# Mutating a minibinder against a Lactobacillaceae immunoglobulin-like domain-containing protein

Target sequence: MSKNITIKETGGFKLDDTNAAGTYTIAYAVTNSSGNTSTTTSTITVKADQTSTKAKDSTLVAGPDTKCNAADNFVSATDADGNGIDFKSVNVSGSVDPTKPGKYEVTYSYTDAGGNQVSAKATITVVSTKASIKAKDSTLVAGPDTKWNAADNFVSATDADGNG

Starting minibinder: MSALEEIARRLEAQARRAFPDYSVTAEGRQDPERNIYAFAEVLTGRDEDGQPEEMTRSKVYDAETLRKVKIPKAFTEPGMLLDNFFASAGLN

Co-folded model of the target and the binder:
Amino acid sequence: MSKNITIKETGGFKLDDTNAAGTYTIAYAVTNSSGNTSTTTSTITVKADQTSTKAKDSTLVAGPDTKCNAADNFVSATDADGNGIDFKSVNVSGSVDPTKPGKYEVTYSYTDAGGNQVSAKATITVVSTKASIKAKDSTLVAGPDTKWNAADNFVSATDADGNG
Amino acid sequence: MSALEEIARRLEAQARRAFPDYSVTAEGRQDPERNIYAFAEVLTGRDEDGQPEEMTRSKVYDAETLRKVKIPKAFTEPGMLLDNFFASAGLN
Repeated sequence: MSKNITIKETGGFKLDDTNAAGTYTIAYAVTNSSGNTSTTTSTITVKADQTSTKAKDSTLVAGPDTKCNAADNFVSATDADGNGIDFKSVNVSGSVDPTKPGKYEVTYSYTDAGGNQVSAKATITVVSTKASIKAKDSTLVAGPDTKWNAADNFVSATDADGNG
Repeated sequence: MSALEEIARRLEAQARRAFPDYSVTAEGRQDPERNIYAFAEVLTGRDEDGQPEEMTRSKVYDAETLRKVKIPKAFTEPGMLLDNFFASAGLN
């Protein structure tokens, strides 16, 4: 003598399976020994996986006093529920030499307990205020065609000694 | 449609629900030498300053773990085993 309780799938919710994100209604039914049935409903919400991380690019001028900290190019990370993740829990790969011109990539990644990984990249571009001057010292002596148009770089490539 | 493509399409749909303003592309790949499967989705969009941004979400499974991952029922027929899923996709 046990009560019969049944759960009926409604709105596309599958009792034994993974469901897409959404809000679903489940119906419960109880049938007594006389065949009379009472029903009620409940709501189940399946959340979409909100795991994310975001990074931003930057440009630095090369120099001995130029600072680059990986935290500066990190924007945010969230777990599957959309809760914020502290940068300390984010894995960082790649490095930047802020004294040497070039493009550098830093990757921020987070892996949850279920093995789900998310990553984003930041490009840090280090430019030289003396790049055209140093190239001039080396290249202009070697080649007559190494000159460049002043409109292209000249104003932005001022010599560290103050020579234009 | 292969089983890898079907799972990738479902990942795209779920990611679009979480991130509706992003463009999402997903792909599944198999490494038969290591008997592992990987799914990755690339989400592209713009940040609040209007600058392009991109993130990648991924997970790697061995074949045994993948057999335990729930697959939406519309994707599997009643009585279908995950072994049939791999066979129908031409995977070993």

All structures and outcomes here are computed, and none comes from an experiment.

## 1. G45A

Predicted binding is unchanged with G45A, so the starting design remains the parent. Neither residue makes steady target contact from this spot in strand 2, although the pose shifts and binder Y22 loses its hydrogen bond to target K54.

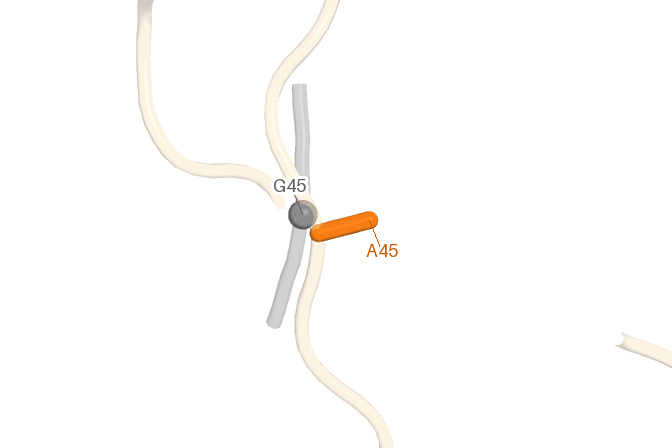
G45A, with the old side chain gray and the new one orange; target residues, blue in these close-ups, are too distant to appear. Only one of the repeated predictions is pictured each time, with dashes for its possible hydrogen bonds; only those that persist from model to model count as bonds in the text.

## 2. A18N+F19S+R57N

A18N+F19S+R57N ranks far worse. In the parent, A18 (helix 1) rests against target A48, and F19 (loop) against target Q50 and S52. R57 (strand 3) hydrogen-bonds to the target backbone at D49 and T51 and contacts V118. The mutant cannot be placed reliably. Losing an aromatic ring and arginine's reach could both hurt, but their effects cannot be separated.

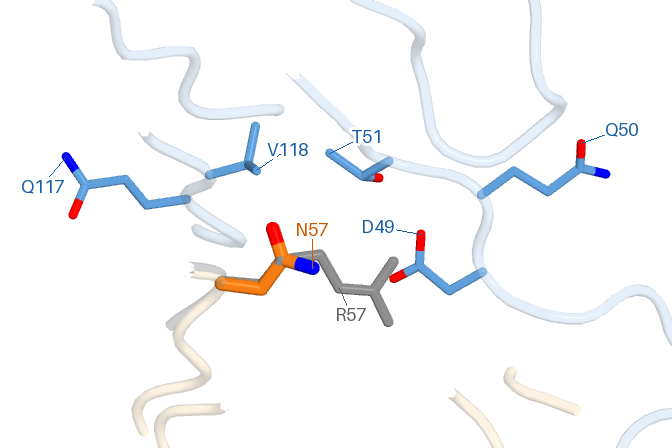
R57N overlaid on the parent's pose, with target D49, T51 and V118.

## 3. S2P+Q30Y+D83L

S2P+Q30Y+D83L improves predicted binding and becomes the parent. These positions, in helix 1, strand 1 and helix 2, lack steady target contacts before and after. The pose shifts and binder F75 meets target I7. The benefit may be indirect, and no single mutation can be credited.

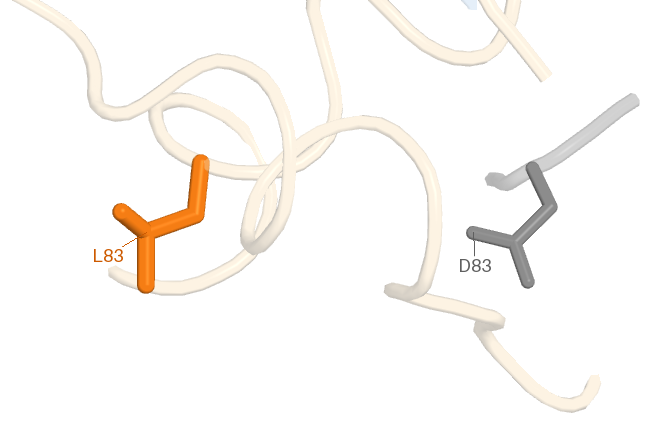
D83L, with the old binder overlaid on the new pose and no target residue in range.

## 4. A18Y

The A18Y mutant ranks better and is carried forward. Alanine, now lying against target Q50, gives way to a tyrosine that both contacts and hydrogen-bonds to it, plausibly a good match for an amide. The pose also moves: binder I7, Q14 and K59 gain contacts with target T18, A21 and D49 respectively, while F75 leaves target I7. The gain therefore need not be local.

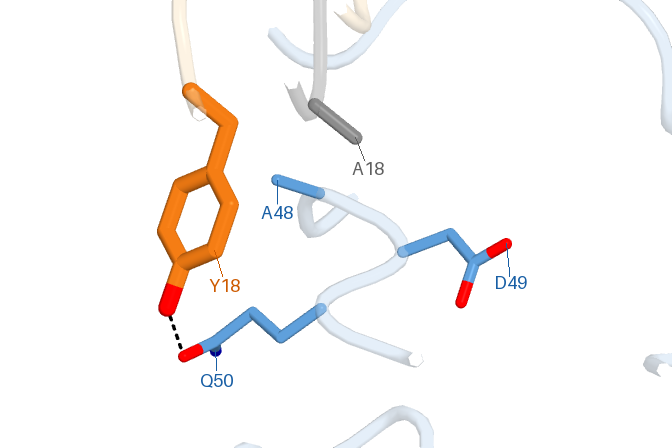
A18Y beside target A48, D49 and Q50.

## 5. P78V

P78V sharply reduces predicted binding and is dropped. This loop proline only grazes target V92 and S93, yet valine leaves no dependable pose. Such light contact explains little; proline's ring may instead hold the loop in shape.

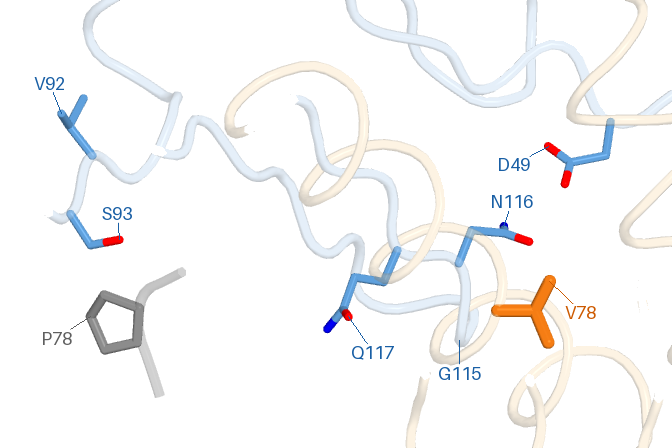
P78V overlaid on the parent's pose, with target V92, S93 and Q117.

## 6. K68Y

K68Y ranks worse, so lysine stays. From its loop, K68 lies against target D17 and G115 and hydrogen-bonds to N116 and, through its own backbone, to D17. Tyrosine engages only N116. Binder Q14 and I71 also lose their contacts with target A21 and T111. A slender, flexible side chain seems to fit here better than a ring.

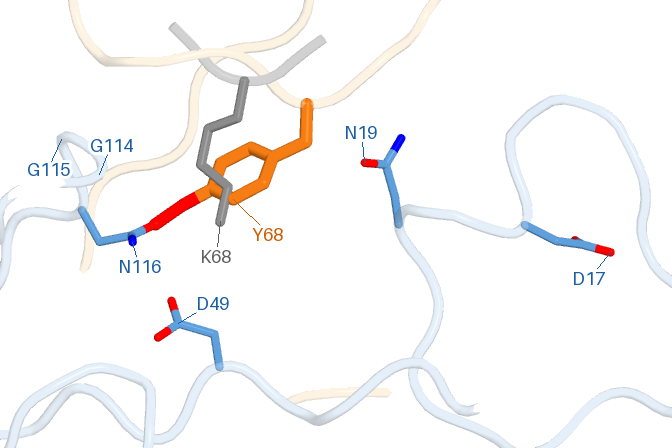
K68Y near target D17, G115 and N116.

## 7. F75L

Predicted binding falls steeply with F75L, which is discarded. Loop residue F75 merely brushes target Q117, but the mutant has no trustworthy pose. The contacts don't account for this; perhaps the ring supports the binder's own loop.

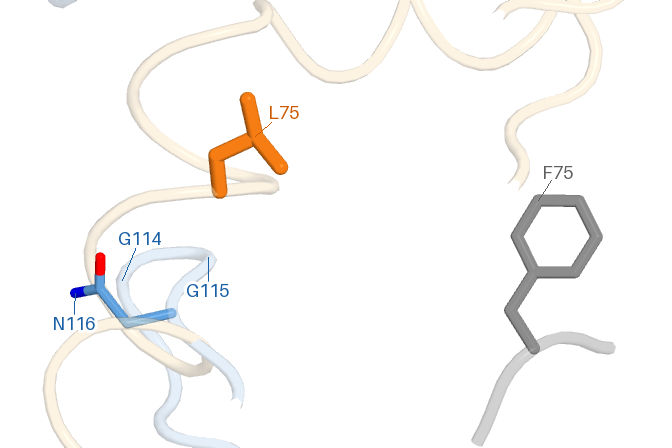
F75L overlaid on the parent's pose, with target G114, G115 and N116.

## 8. L66H

With L66H, predicted binding is improved, giving a new parent. The loop leucine sits against target D16 and shares a backbone hydrogen bond with D17, whereas histidine holds no steady contact. Elsewhere, binder R10 meets target T18, Y18 trades packing on target Q50 for A21, and T76 gains a backbone hydrogen bond to target N91. Binder I7 and Q14 lose their contacts with target T18 and A21. This rearrangement is a likelier cause than any interaction of the histidine itself.

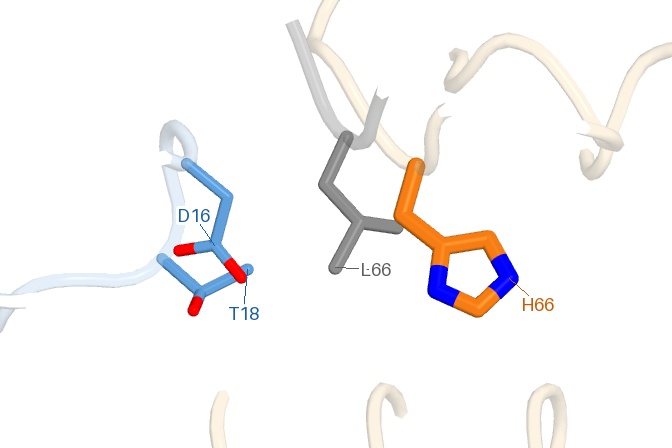
L66H with target D16 and T18.

## 9. L83H

L83H ranks about level with the parent and is not kept. Either helix 2 side chain only skims target S119, which may explain the tolerance. Binder R57 loses its hydrogen bond to the target T51 backbone at no evident cost.

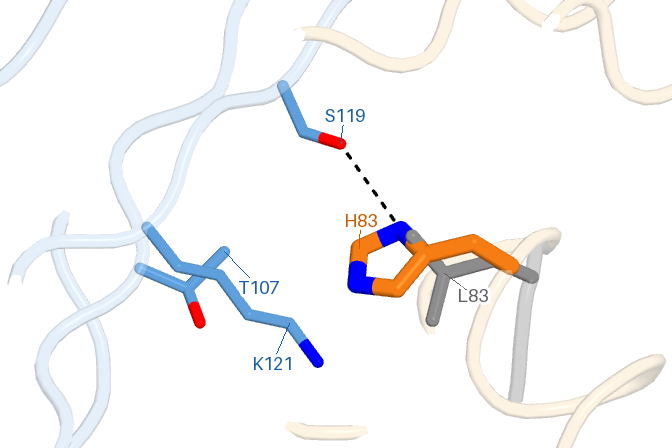
L83H near target T107, S119 and K121.

## 10. E54P+L81K+L82M

Predicted binding is reduced by E54P+L81K+L82M, and the parent stands. Position 54 in strand 3 hardly reaches target A120 with either residue. Loop residue L81 nestles against target S109 and Q117, and L82 in helix 2 makes a backbone hydrogen bond to Q117; neither replacement keeps steady contact. Binder I71, F75 and T76 also lose contacts, while I7, M55 and R57 gain some. Loosening around target Q117 is a plausible cause, though no mutation is isolated.

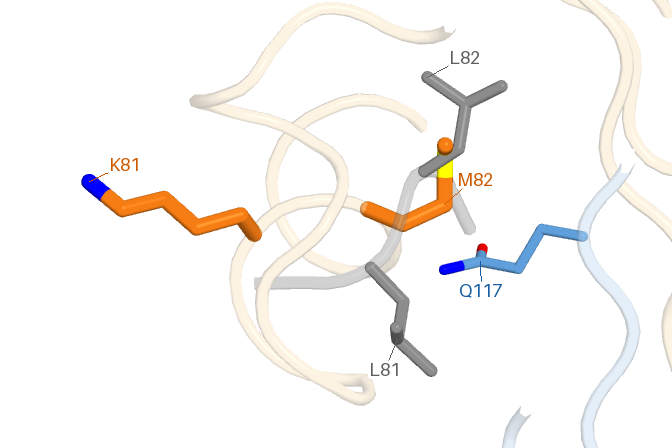
L81K+L82M beside target Q117, with the old binder overlaid on the new pose.

## 11. Y18A+K70P

Y18A+K70P ranks better and takes over as parent. Tyrosine's packing against target A21 and A48 gives way to alanine's faint contact with A48, D49 and Q50. Loop position 70 stays at the fringe of target A113 and G115. Binder M55 gains target V118 and K68 hydrogen-bonds to the target G114 backbone, while R10 and T76 lose contacts. Proline might stiffen the loop, but neither mutation is tested alone. The earlier tyrosine is evidently dispensable in this background.

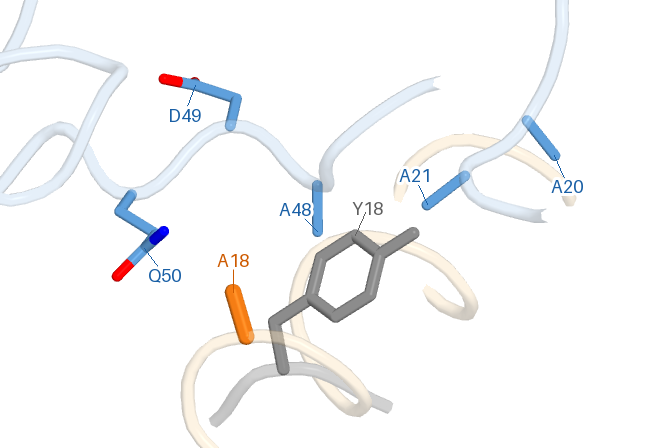
Y18A with target A21, A48, D49 and Q50.

## 12. A40L+G45A

A40L+G45A leaves predicted binding essentially unchanged and is not adopted. Both strand 2 positions stay off the interface, consistent with G45A alone. Binder S58 and T76 gain packing against target Q117 and T111, while P78 loses target N91.

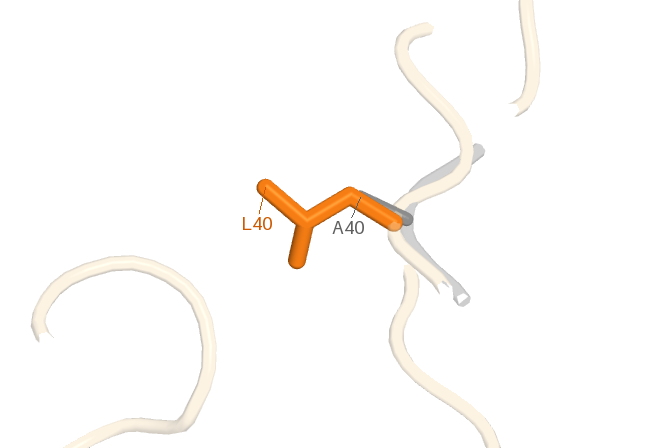
A40L, with no target residue close enough to draw.

## 13. R57Y

The R57Y mutant ranks far worse and is set aside. Arginine forms a salt bridge with target D49, hydrogen-bonds to the D49 and T51 backbone, and lies against D49 and V118. With tyrosine, no reliable pose emerges. A neutral ring probably cannot replace a charged group that donates several hydrogen bonds, which also fits the mutant containing R57N.

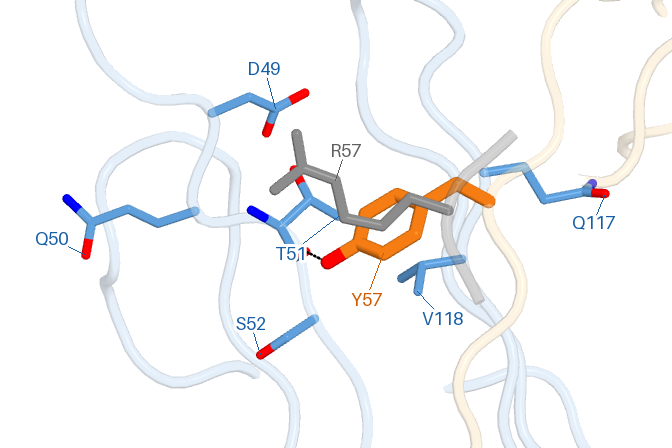
R57Y overlaid on the parent's pose, with target D49, T51 and V118.

## 14. R67M

R67M makes no real difference to predicted binding, so arginine stays. This loop residue only glances off target D16, D17 and T18, and methionine just reaches D16. Despite the nearby acids, the charge appears to contribute little.

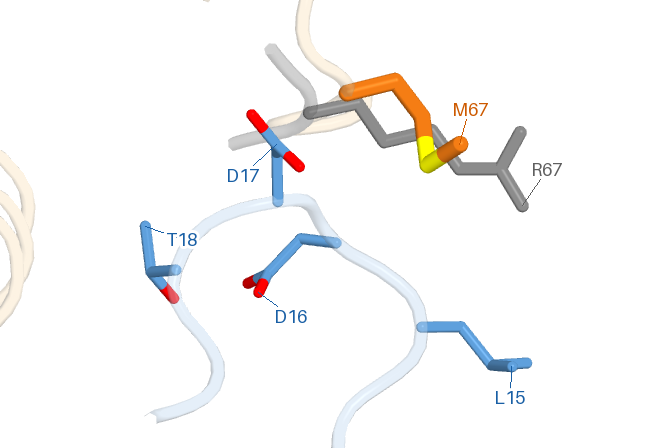
R67M near target D16, D17 and T18.

## 15. K68P

K68P ranks worse and is rejected. Lysine now hydrogen-bonds to target N116 and the G114 backbone while lying against G115. Proline keeps none of this, although binder T76 gains target T111. As with tyrosine, losing lysine's fit along this target loop probably matters.

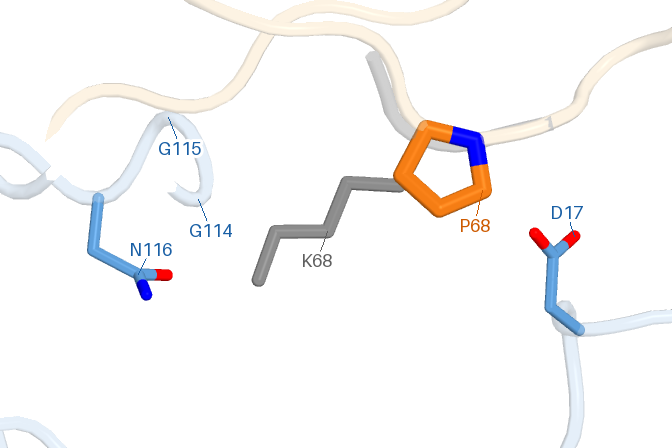
K68P with target G114, G115 and N116.

## What this target wants from a binder

The best design is mutant 11, which carries S2P+Q30Y+L66H+K70P+D83L and ranks far better than the start, with a confidently predicted interface.

Final sequence: MPALEEIARRLEAQARRAFPDYSVTAEGRYDPERNIYAFAEVLTGRDEDGQPEEMTRSKVYDAETHRKVPIPKAFTEPGMLLLNFFASAGLN

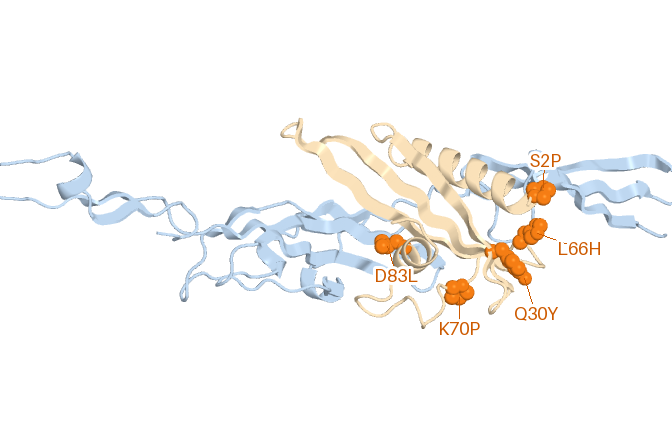
The final complex, with the target pale blue, the binder pale orange and side chains that differ from the start as orange spheres.

The predictions favor a binder strand paired with the target's: binder T56 and S58 make backbone hydrogen bonds with target S119 and Q117. Long, positive side chains flank this pairing, with R57 and K59 at target D49 and K68 along target G114 to N116. Binder E53 complements target K54.

Hydrophobic side chains supply the modelled packing: F19 and M55 around target S52, and I71 and L81 around target Q117, which also bonds to the backbone of binder F75 and L82. Of these, only F75 is mutated alone.

The predictions favor keeping arginine at 57, lysine at 68, phenylalanine at 75 and proline at 78, and avoiding the combinations that replace F19 or L81. Positions 40, 45, 67 and 83 tolerate the substitutions tried. The retained mutations make little direct contact, so their benefit probably comes from how they position the rest of the binder.